User: A phenylalanine on a loop of bacterial NusG, a transcription termination and antitermination protein, lies against a helix of this 74-residue minibinder. What surrounds it?

NusG target: MDDVEVAADSGEESGEESSAPPRQWYIVHTYSGYEERVRETLRQRAEAHGLGHAFGEVRIPTETIVELKGGKKRETQRKFFPGYILVEIECEQRGDGRLKISDQAWHVVKNTPKVTGFVGTGKEPTPLDQAEVDAIIEKVVTAKEKPKPKYLFEKGELVKIVDGPFNNFTGTVEEINLDRSTLKVMVTIFGRQTPVELEFLQVQKT

Starting binder: GRERPVVLYVEKRDVRLSARQARLLRRFGRDPESLSPEERREVRRLKRRIFRGRSRVVEQLMLPVLFRALERAQ

In silico complex, binder last:
Amino acid sequence: MDDVEVAADSGEESGEESSAPPRQWYIVHTYSGYEERVRETLRQRAEAHGLGHAFGEVRIPTETIVELKGGKKRETQRKFFPGYILVEIECEQRGDGRLKISDQAWHVVKNTPKVTGFVGTGKEPTPLDQAEVDAIIEKVVTAKEKPKPKYLFEKGELVKIVDGPFNNFTGTVEEINLDRSTLKVMVTIFGRQTPVELEFLQVQKT
Amino acid sequence: GRERPVVLYVEKRDVRLSARQARLLRRFGRDPESLSPEERREVRRLKRRIFRGRSRVVEQLMLPVLFRALERAQ
């Protein structure tokens, strides 16, 4: 008797499945360099407060960077979102229909050493929507798929501009801002040295 | 009335926006081409205040979240 195919997928499960509390992603600010420690401490504190079920994944966004040291390539992991972690937390529906984390979960996060607070307005954490989560996840995947070389520029070095309004101009590196991935390049225009701020990707070693 | 200042928390300090500044940023998020040149300069100043010293990547990823936070604070 093999006639059980019709009733296998009539959607009678919808009510049961939707009873699980939803989870949302939040951005939590930490002191830079403490992201991994905060992840571990947060997990331990959540468990100790009986909230292990309320905390899902904790993501620390990184990208792979290729460095040239002594003429050899070396891969390292770099946090492209330093001082921030993504935390998945169980939410409760409020009377106004909005989803919000419980006060208990809020305090577990806020009181974790080296956490400064949730990104948001006032004391209300702003959840990430799906497009924002996808954008951050896609950035991490893109970095792993194609490791970025660390650009090794030196003050005084001659570079060629390969993008932007000064394309094909040549100039001398005057300043390097590694945190912003920018250069200040002195370009000679009509006999005058003119400072131009450029991104690392807009220039090429000559 | 319904116009209210907004306090953003992005890094370890509060950033206070007047009701007008919050509305301006909301307009920028919804329709950046509707802004006058003076309004675009003001948005640039506000972004510098919010993201002081952070990389462009952090700013680009955080801006949509901040726009949503501003919409929810209405």

Expert: That is NusG's Phe81. With Ile27, Tyr84 and Val119, it forms a largely hydrophobic bed for the binder's third helix, while the binder's first strand pairs with NusG's backbone at Gly120 and Gly122. All structures and binding changes here are computed, with no measurement to confirm them. Each step changes one binder residue in the parent, the best design so far; the partners named are NusG's.

User: The first step is arginine 72 to isoleucine. This third-helix arginine salt-bridges Glu124, rests on Pro127 and hydrogen-bonds through its backbone to Arg98. True or false: variant and parent are predicted to bind about equally?

Expert: True, so the parent stays. Isoleucine only grazes Arg98. Losing the salt bridge may be offset by removing a positive charge beside Arg98.

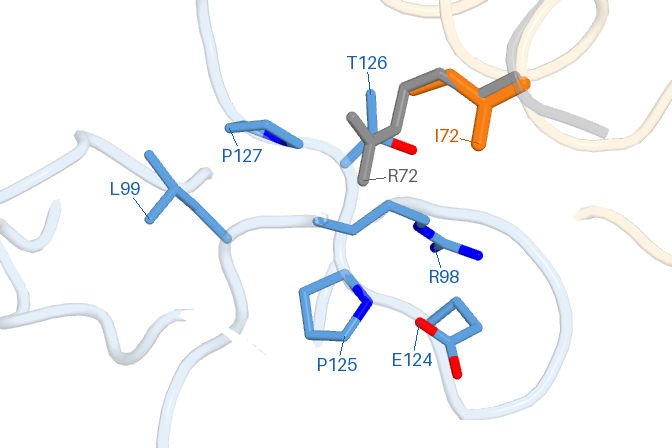
Arginine 72 (gray) to isoleucine (orange), with NusG's Arg98, Glu124 and Pro127 in blue. In every panel, a dashed line is a polar contact in that particular model; the text counts only contacts that most of the models share.

User: Strand residue Leu8 brushes Gly120 and Thr121. Is leucine 8 to asparagine expected to enhance or reduce affinity?

Expert: To reduce it greatly, with no reliable pose emerging. Such light contacts don't explain that; leucine's shape and hydrophobicity may support the binder's own fold.

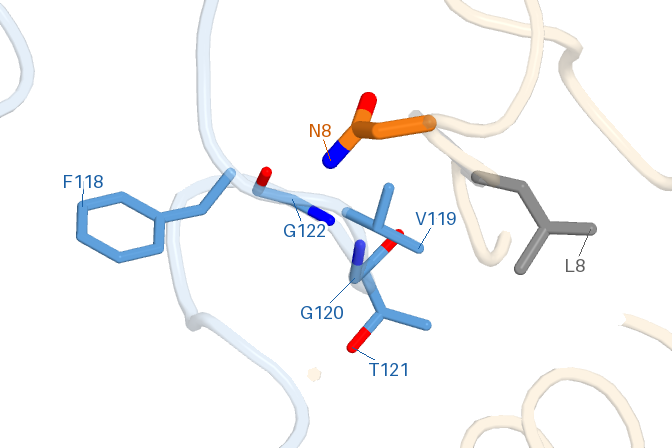
Leucine 8 to asparagine, by NusG's Gly120 and Thr121.

User: Arg56, early in the third helix, has no stable partner. Does arginine 56 to proline gain or lose predicted affinity?

Expert: It gains, and becomes the parent. Proline has no stable partner either, so contacts don't explain it. Its rigid ring may steady the helix's start.

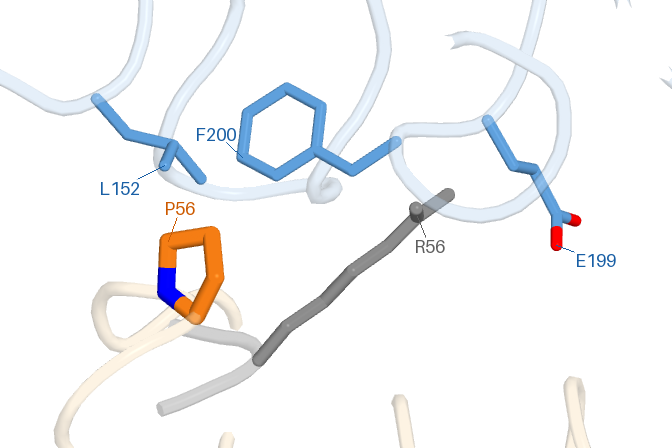
Arginine 56 to proline, near NusG's Leu152 and Phe200.

User: Ala69, on that helix, rests against Thr126. Does alanine 69 to tyrosine favour binding in the model?

Expert: It strongly disfavours it, leaving no trustworthy pose. The ring probably cannot fit where the helix runs so close to NusG.

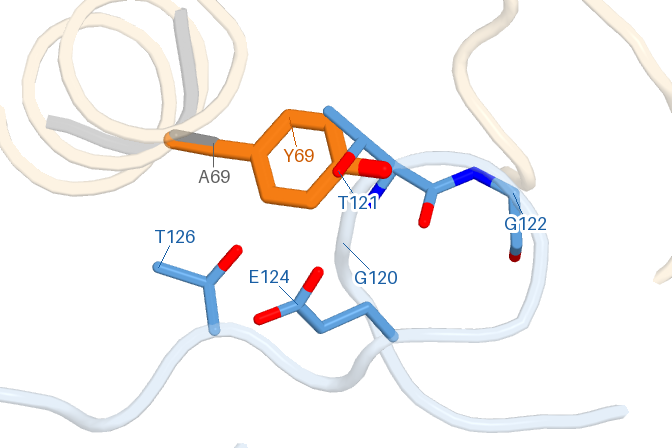
Alanine 69 to tyrosine, by NusG's Thr121 and Thr126.

User: Lys47, in the second helix, holds no lasting contact. Tell me whether lysine 47 to arginine loses or gains predicted affinity.

Expert: It gains, and is carried forward. Arginine packs against Tyr151 and hydrogen-bonds to the backbone of Tyr151 and Leu152, despite Lys205's like charge nearby. The binder's Phe28, Arg44 and Arg52 also engage Tyr151, Glu154 and Thr206, respectively. Arginine's broad, hydrogen-donating tip probably anchors this second patch.

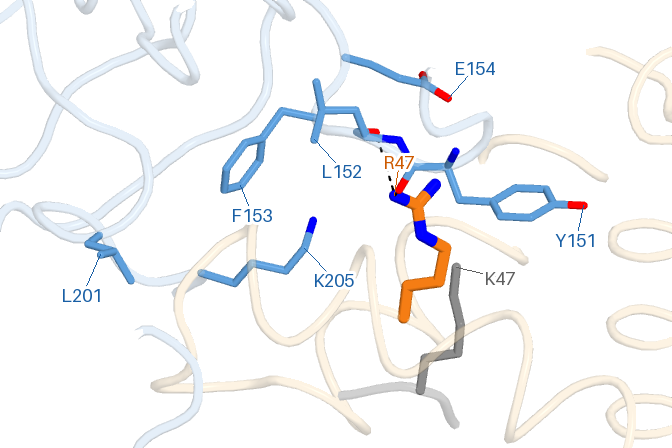
Lysine 47 to arginine, by NusG's Tyr151, Leu152 and Lys205.

User: Arg68, in the third helix, salt-bridges Asp129 and Glu132, hydrogen-bonds to Pro127's backbone and touches Leu128. Assume arginine 68 to tyrosine. Is binding predicted to drop?

Expert: Yes, steeply, and no dependable pose remains. Those acidic residues probably need a positive partner.

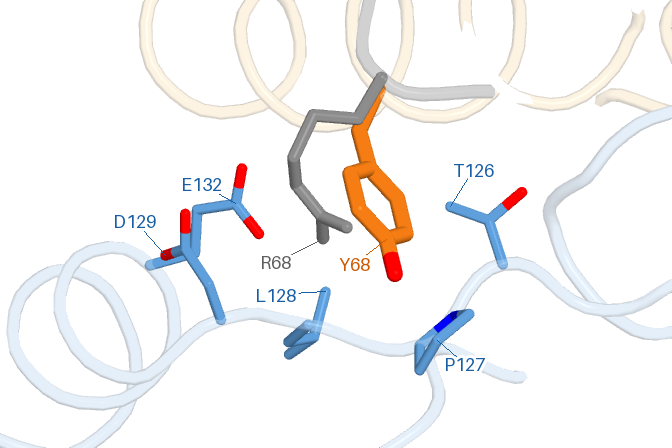
Arginine 68 to tyrosine, by NusG's Asp129 and Glu132.

User: Arg72 still pairs with Glu124, beside Arg98 and Pro127. I claim arginine 72 to glutamate leaves predicted binding about equal. True?

Expert: False; it is predicted to bind worse. Glutamate scarcely reaches Arg98. Since isoleucine is tolerated, repulsion from Glu124 is a likelier cause than the missing salt bridge alone.

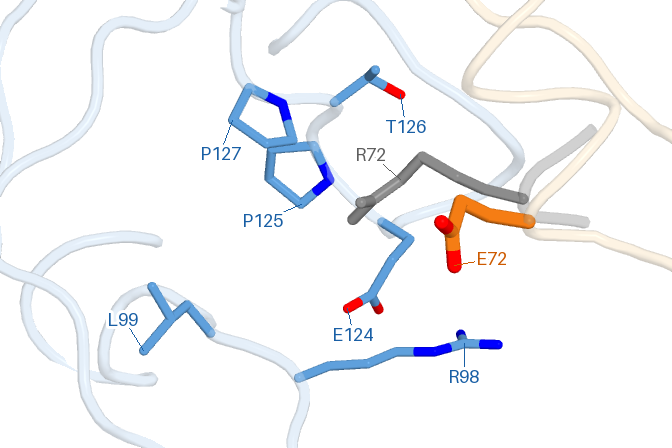
Arginine 72 to glutamate, near NusG's Arg98 and Glu124.

User: Phe67, in the third helix, lies against Tyr151. Is phenylalanine 67 to leucine expected to enhance or reduce affinity?

Expert: To reduce it. Leucine hardly meets Tyr151, and the binder's Arg47 and Arg54 lose hydrogen bonds to Leu152 and Pro82. The aromatic ring seems to supply needed reach.

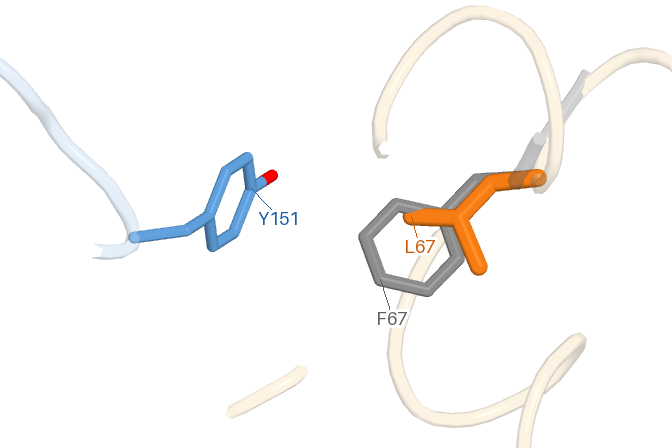
Phenylalanine 67 to leucine, beside NusG's Tyr151.

User: Met62 nestles among Ile27, Phe81, Tyr84 and Val119. Explain whether methionine 62 to arginine gains or loses predicted affinity.

Expert: It loses heavily, with no convincing pose. Burying a charge in that hydrophobic bed is probably too costly.

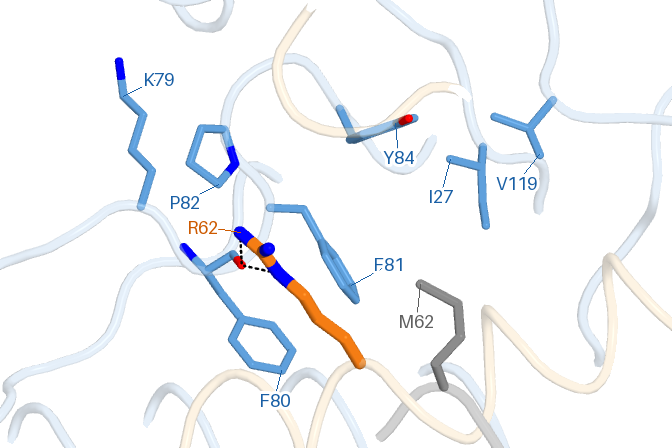
Methionine 62 to arginine, among NusG's Ile27, Phe81, Tyr84 and Val119.

User: Leu66, a helical turn along, just grazes Val119. Does leucine 66 to histidine favour or disfavour modelled binding?

Expert: It sharply disfavours it, and the pose becomes uncertain. That faint contact explains little; a polar ring may disturb the binder's own packing.

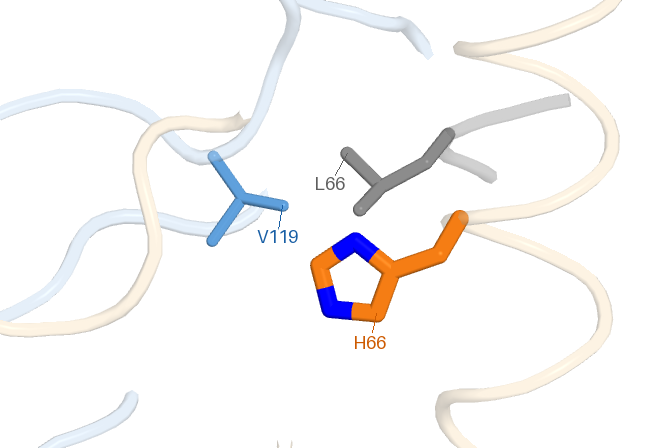
Leucine 66 to histidine, near NusG's Val119.

User: Back to Leu8, lightly touching Gly120 and Thr121. Does leucine 8 to phenylalanine lose or gain predicted affinity?

Expert: It loses a great deal. The ring packs against Val119 and Gly120, but the binder's Arg52, Gly53 and Pro56 let go of Thr206, Lys205 and Phe200. Taken with asparagine, this suggests that size matters here as well as hydrophobicity.

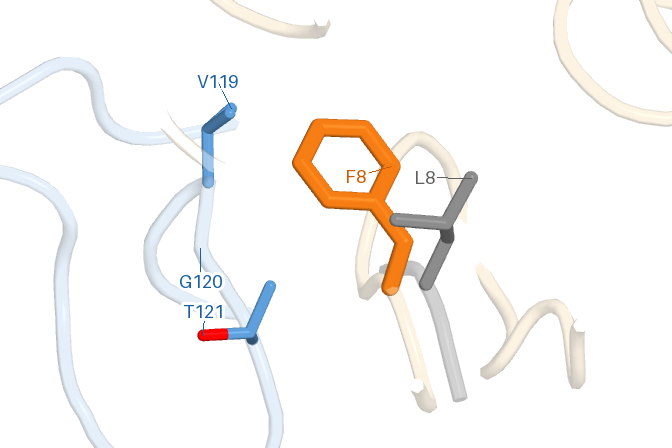
Leucine 8 to phenylalanine, by NusG's Val119 and Gly120.

User: Val57, in the third helix, touches Phe80, Phe200 and Leu201. With valine 57 to leucine, is binding predicted to drop?

Expert: Yes. Leucine keeps Phe80 and Leu201 but loses Phe200, and the binder's Gly53 gives up hydrogen bonds to Gln204 and Lys205. The longer side chain may nudge that segment away.

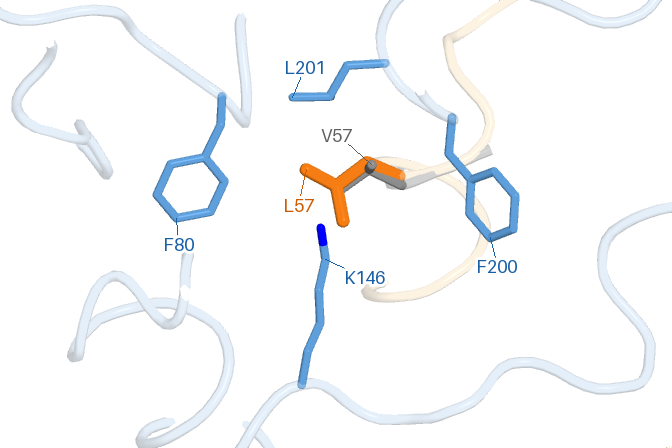
Valine 57 to leucine, among NusG's Phe80, Phe200 and Leu201.

User: Lys12, in the loop after the first strand, leans on Tyr31. True or false: lysine 12 to glycine leaves predicted binding about equal?

Expert: False; it is predicted to bind better, and becomes the parent. Glycine only skims His29 and Thr116, but the binder's Glu11 leaves His29 to pack and hydrogen-bond with Tyr84, replacing a bond from the binder's Val10. Glycine's flexibility may permit that rearrangement.

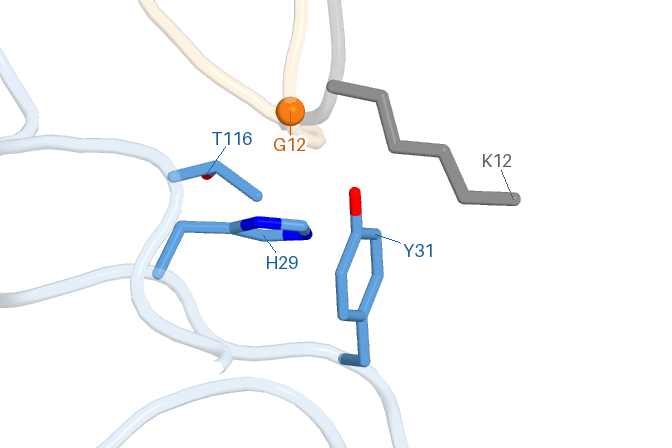
Lysine 12 to glycine, near NusG's His29, Tyr31 and Thr116.

User: Arg48, in the second helix, brushes Thr206. Is arginine 48 to leucine expected to enhance or reduce affinity?

Expert: Neither, so the parent stands. Leucine packs against Lys205 and Thr206 while the binder's Arg52 loses Thr206, perhaps an even trade.

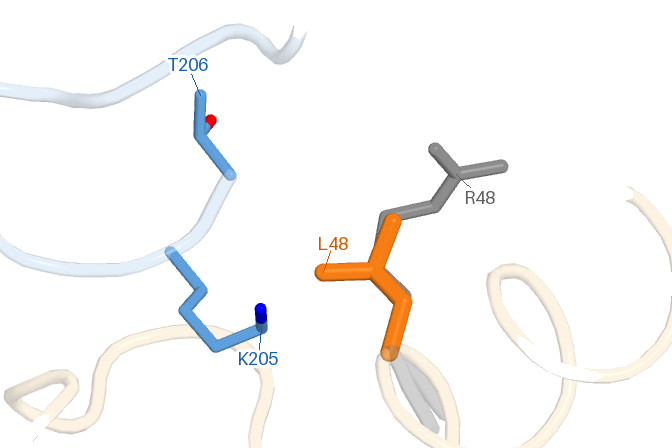
Arginine 48 to leucine, by NusG's Lys205 and Thr206.

User: Arg68 still grips Asp129, Glu132 and Pro127's backbone. Does arginine 68 to leucine gain or lose predicted affinity?

Expert: It loses severely. Leucine touches only Thr126, the binder shifts, and its Arg44 and Arg47 lose bonds to Glu154 and Tyr151. As with tyrosine, an uncharged side chain apparently cannot replace this anchor.

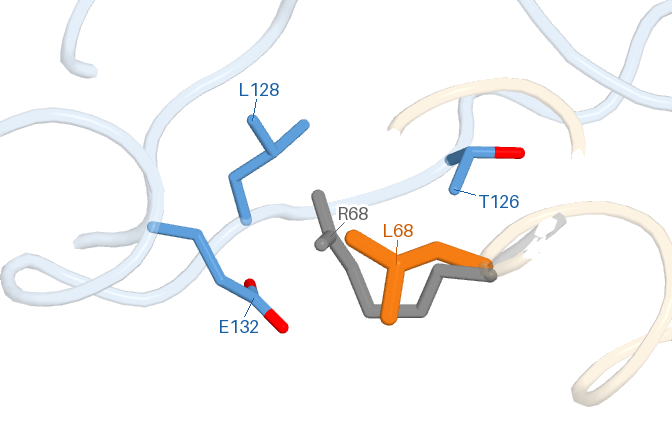
Arginine 68 to leucine, near NusG's Thr126, Leu128 and Glu132.

User: In this parent, Arg72 packs against Arg98 and Pro127 and pairs with Glu124. Does arginine 72 to isoleucine now favour or disfavour modelled binding?

Expert: It does neither, and is not kept. Isoleucine again only brushes Arg98, suggesting the salt bridge is dispensable.

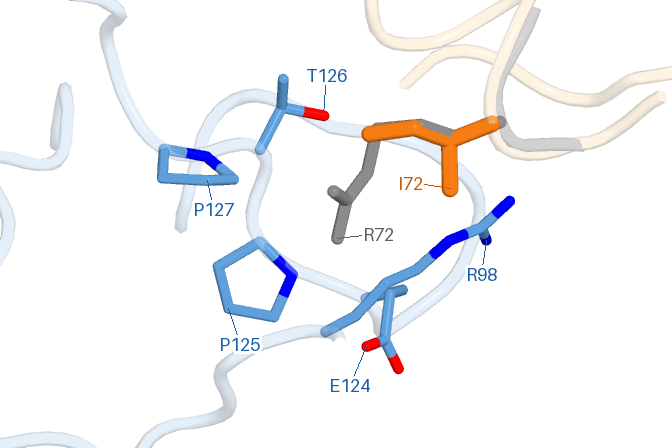
Arginine 72 to isoleucine, near NusG's Arg98, Glu124 and Pro127.

User: Gly29, in the first helix, hydrogen-bonds through its backbone to Tyr151. Tell me whether glycine 29 to proline loses or gains predicted affinity.

Expert: It loses. Proline makes no lasting contact, and the binder's Glu11 parts from Tyr84. Proline's restricted backbone may distort the helix and undo the Tyr151 bond.

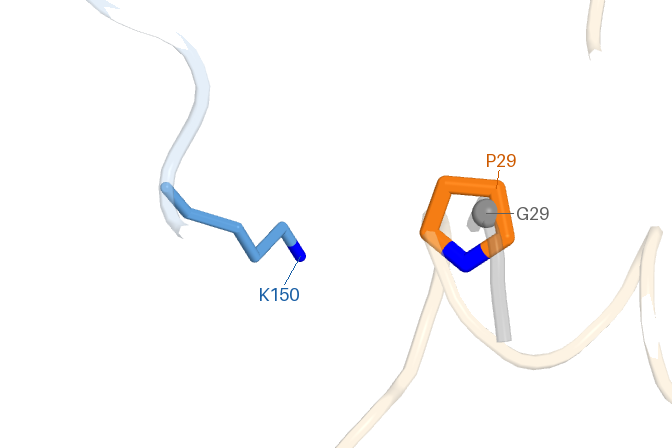
Glycine 29 to proline, near NusG's Lys150.

User: Val58, in the third helix, sits on Phe81. Assume valine 58 to alanine. Is binding predicted to drop?

Expert: Yes, by a lot. Alanine still touches Phe81, but the binder's Pro32 loses Lys150 and its Arg54 loses a backbone bond to Lys205. Valine's bulk probably helps seat the helix.

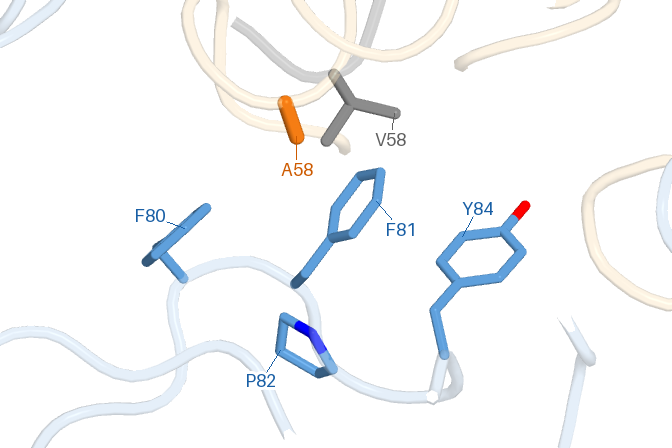
Valine 58 to alanine, by NusG's Phe80 and Phe81.

User: Which design comes out best, and what does NusG want?

Expert: The best combines arginine 56 to proline, lysine 47 to arginine and lysine 12 to glycine. It is predicted to bind far better than the start, with a confidently modelled interface.

Final binder: GRERPVVLYVEGRDVRLSARQARLLRRFGRDPESLSPEERREVRRLRRRIFRGRSPVVEQLMLPVLFRALERAQ

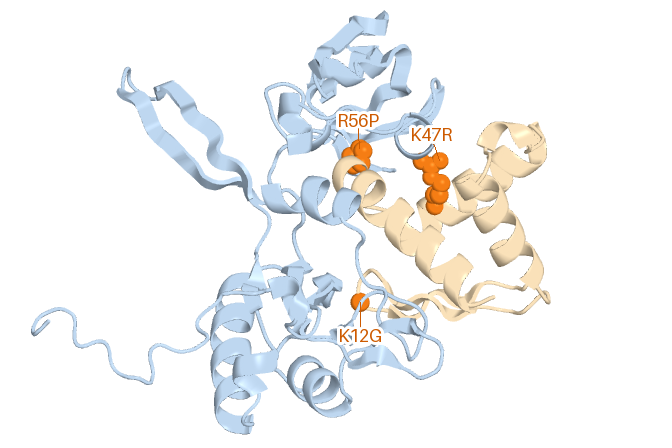
The final complex, with NusG pale blue, the binder pale orange and changed side chains as orange spheres.

The predictions favour well-fitted hydrophobic side chains on the third helix: the binder's Val57, Val58 and Met62 around NusG's Phe80 and Phe81, and little Ala69 against Thr126. They favour the binder's Arg68 facing Asp129 and Glu132, and its Arg47 and aromatic Phe67 at Tyr151. The binder's Val7 and Tyr9 supply backbone pairing, and Leu61 and Val65 further packing, though no step tests them. Proline suits binder position 56, and glycine suits 12.

Binder positions 48 and 72 tolerate the hydrophobic replacements tried. The predictions discourage a charge at 62, an acid at 72, an uncharged residue at 68, proline at 29, more bulk at 57 or 69, less at 58 or 67, and the tested replacements of Leu8 and Leu66, however lightly those leucines touch NusG.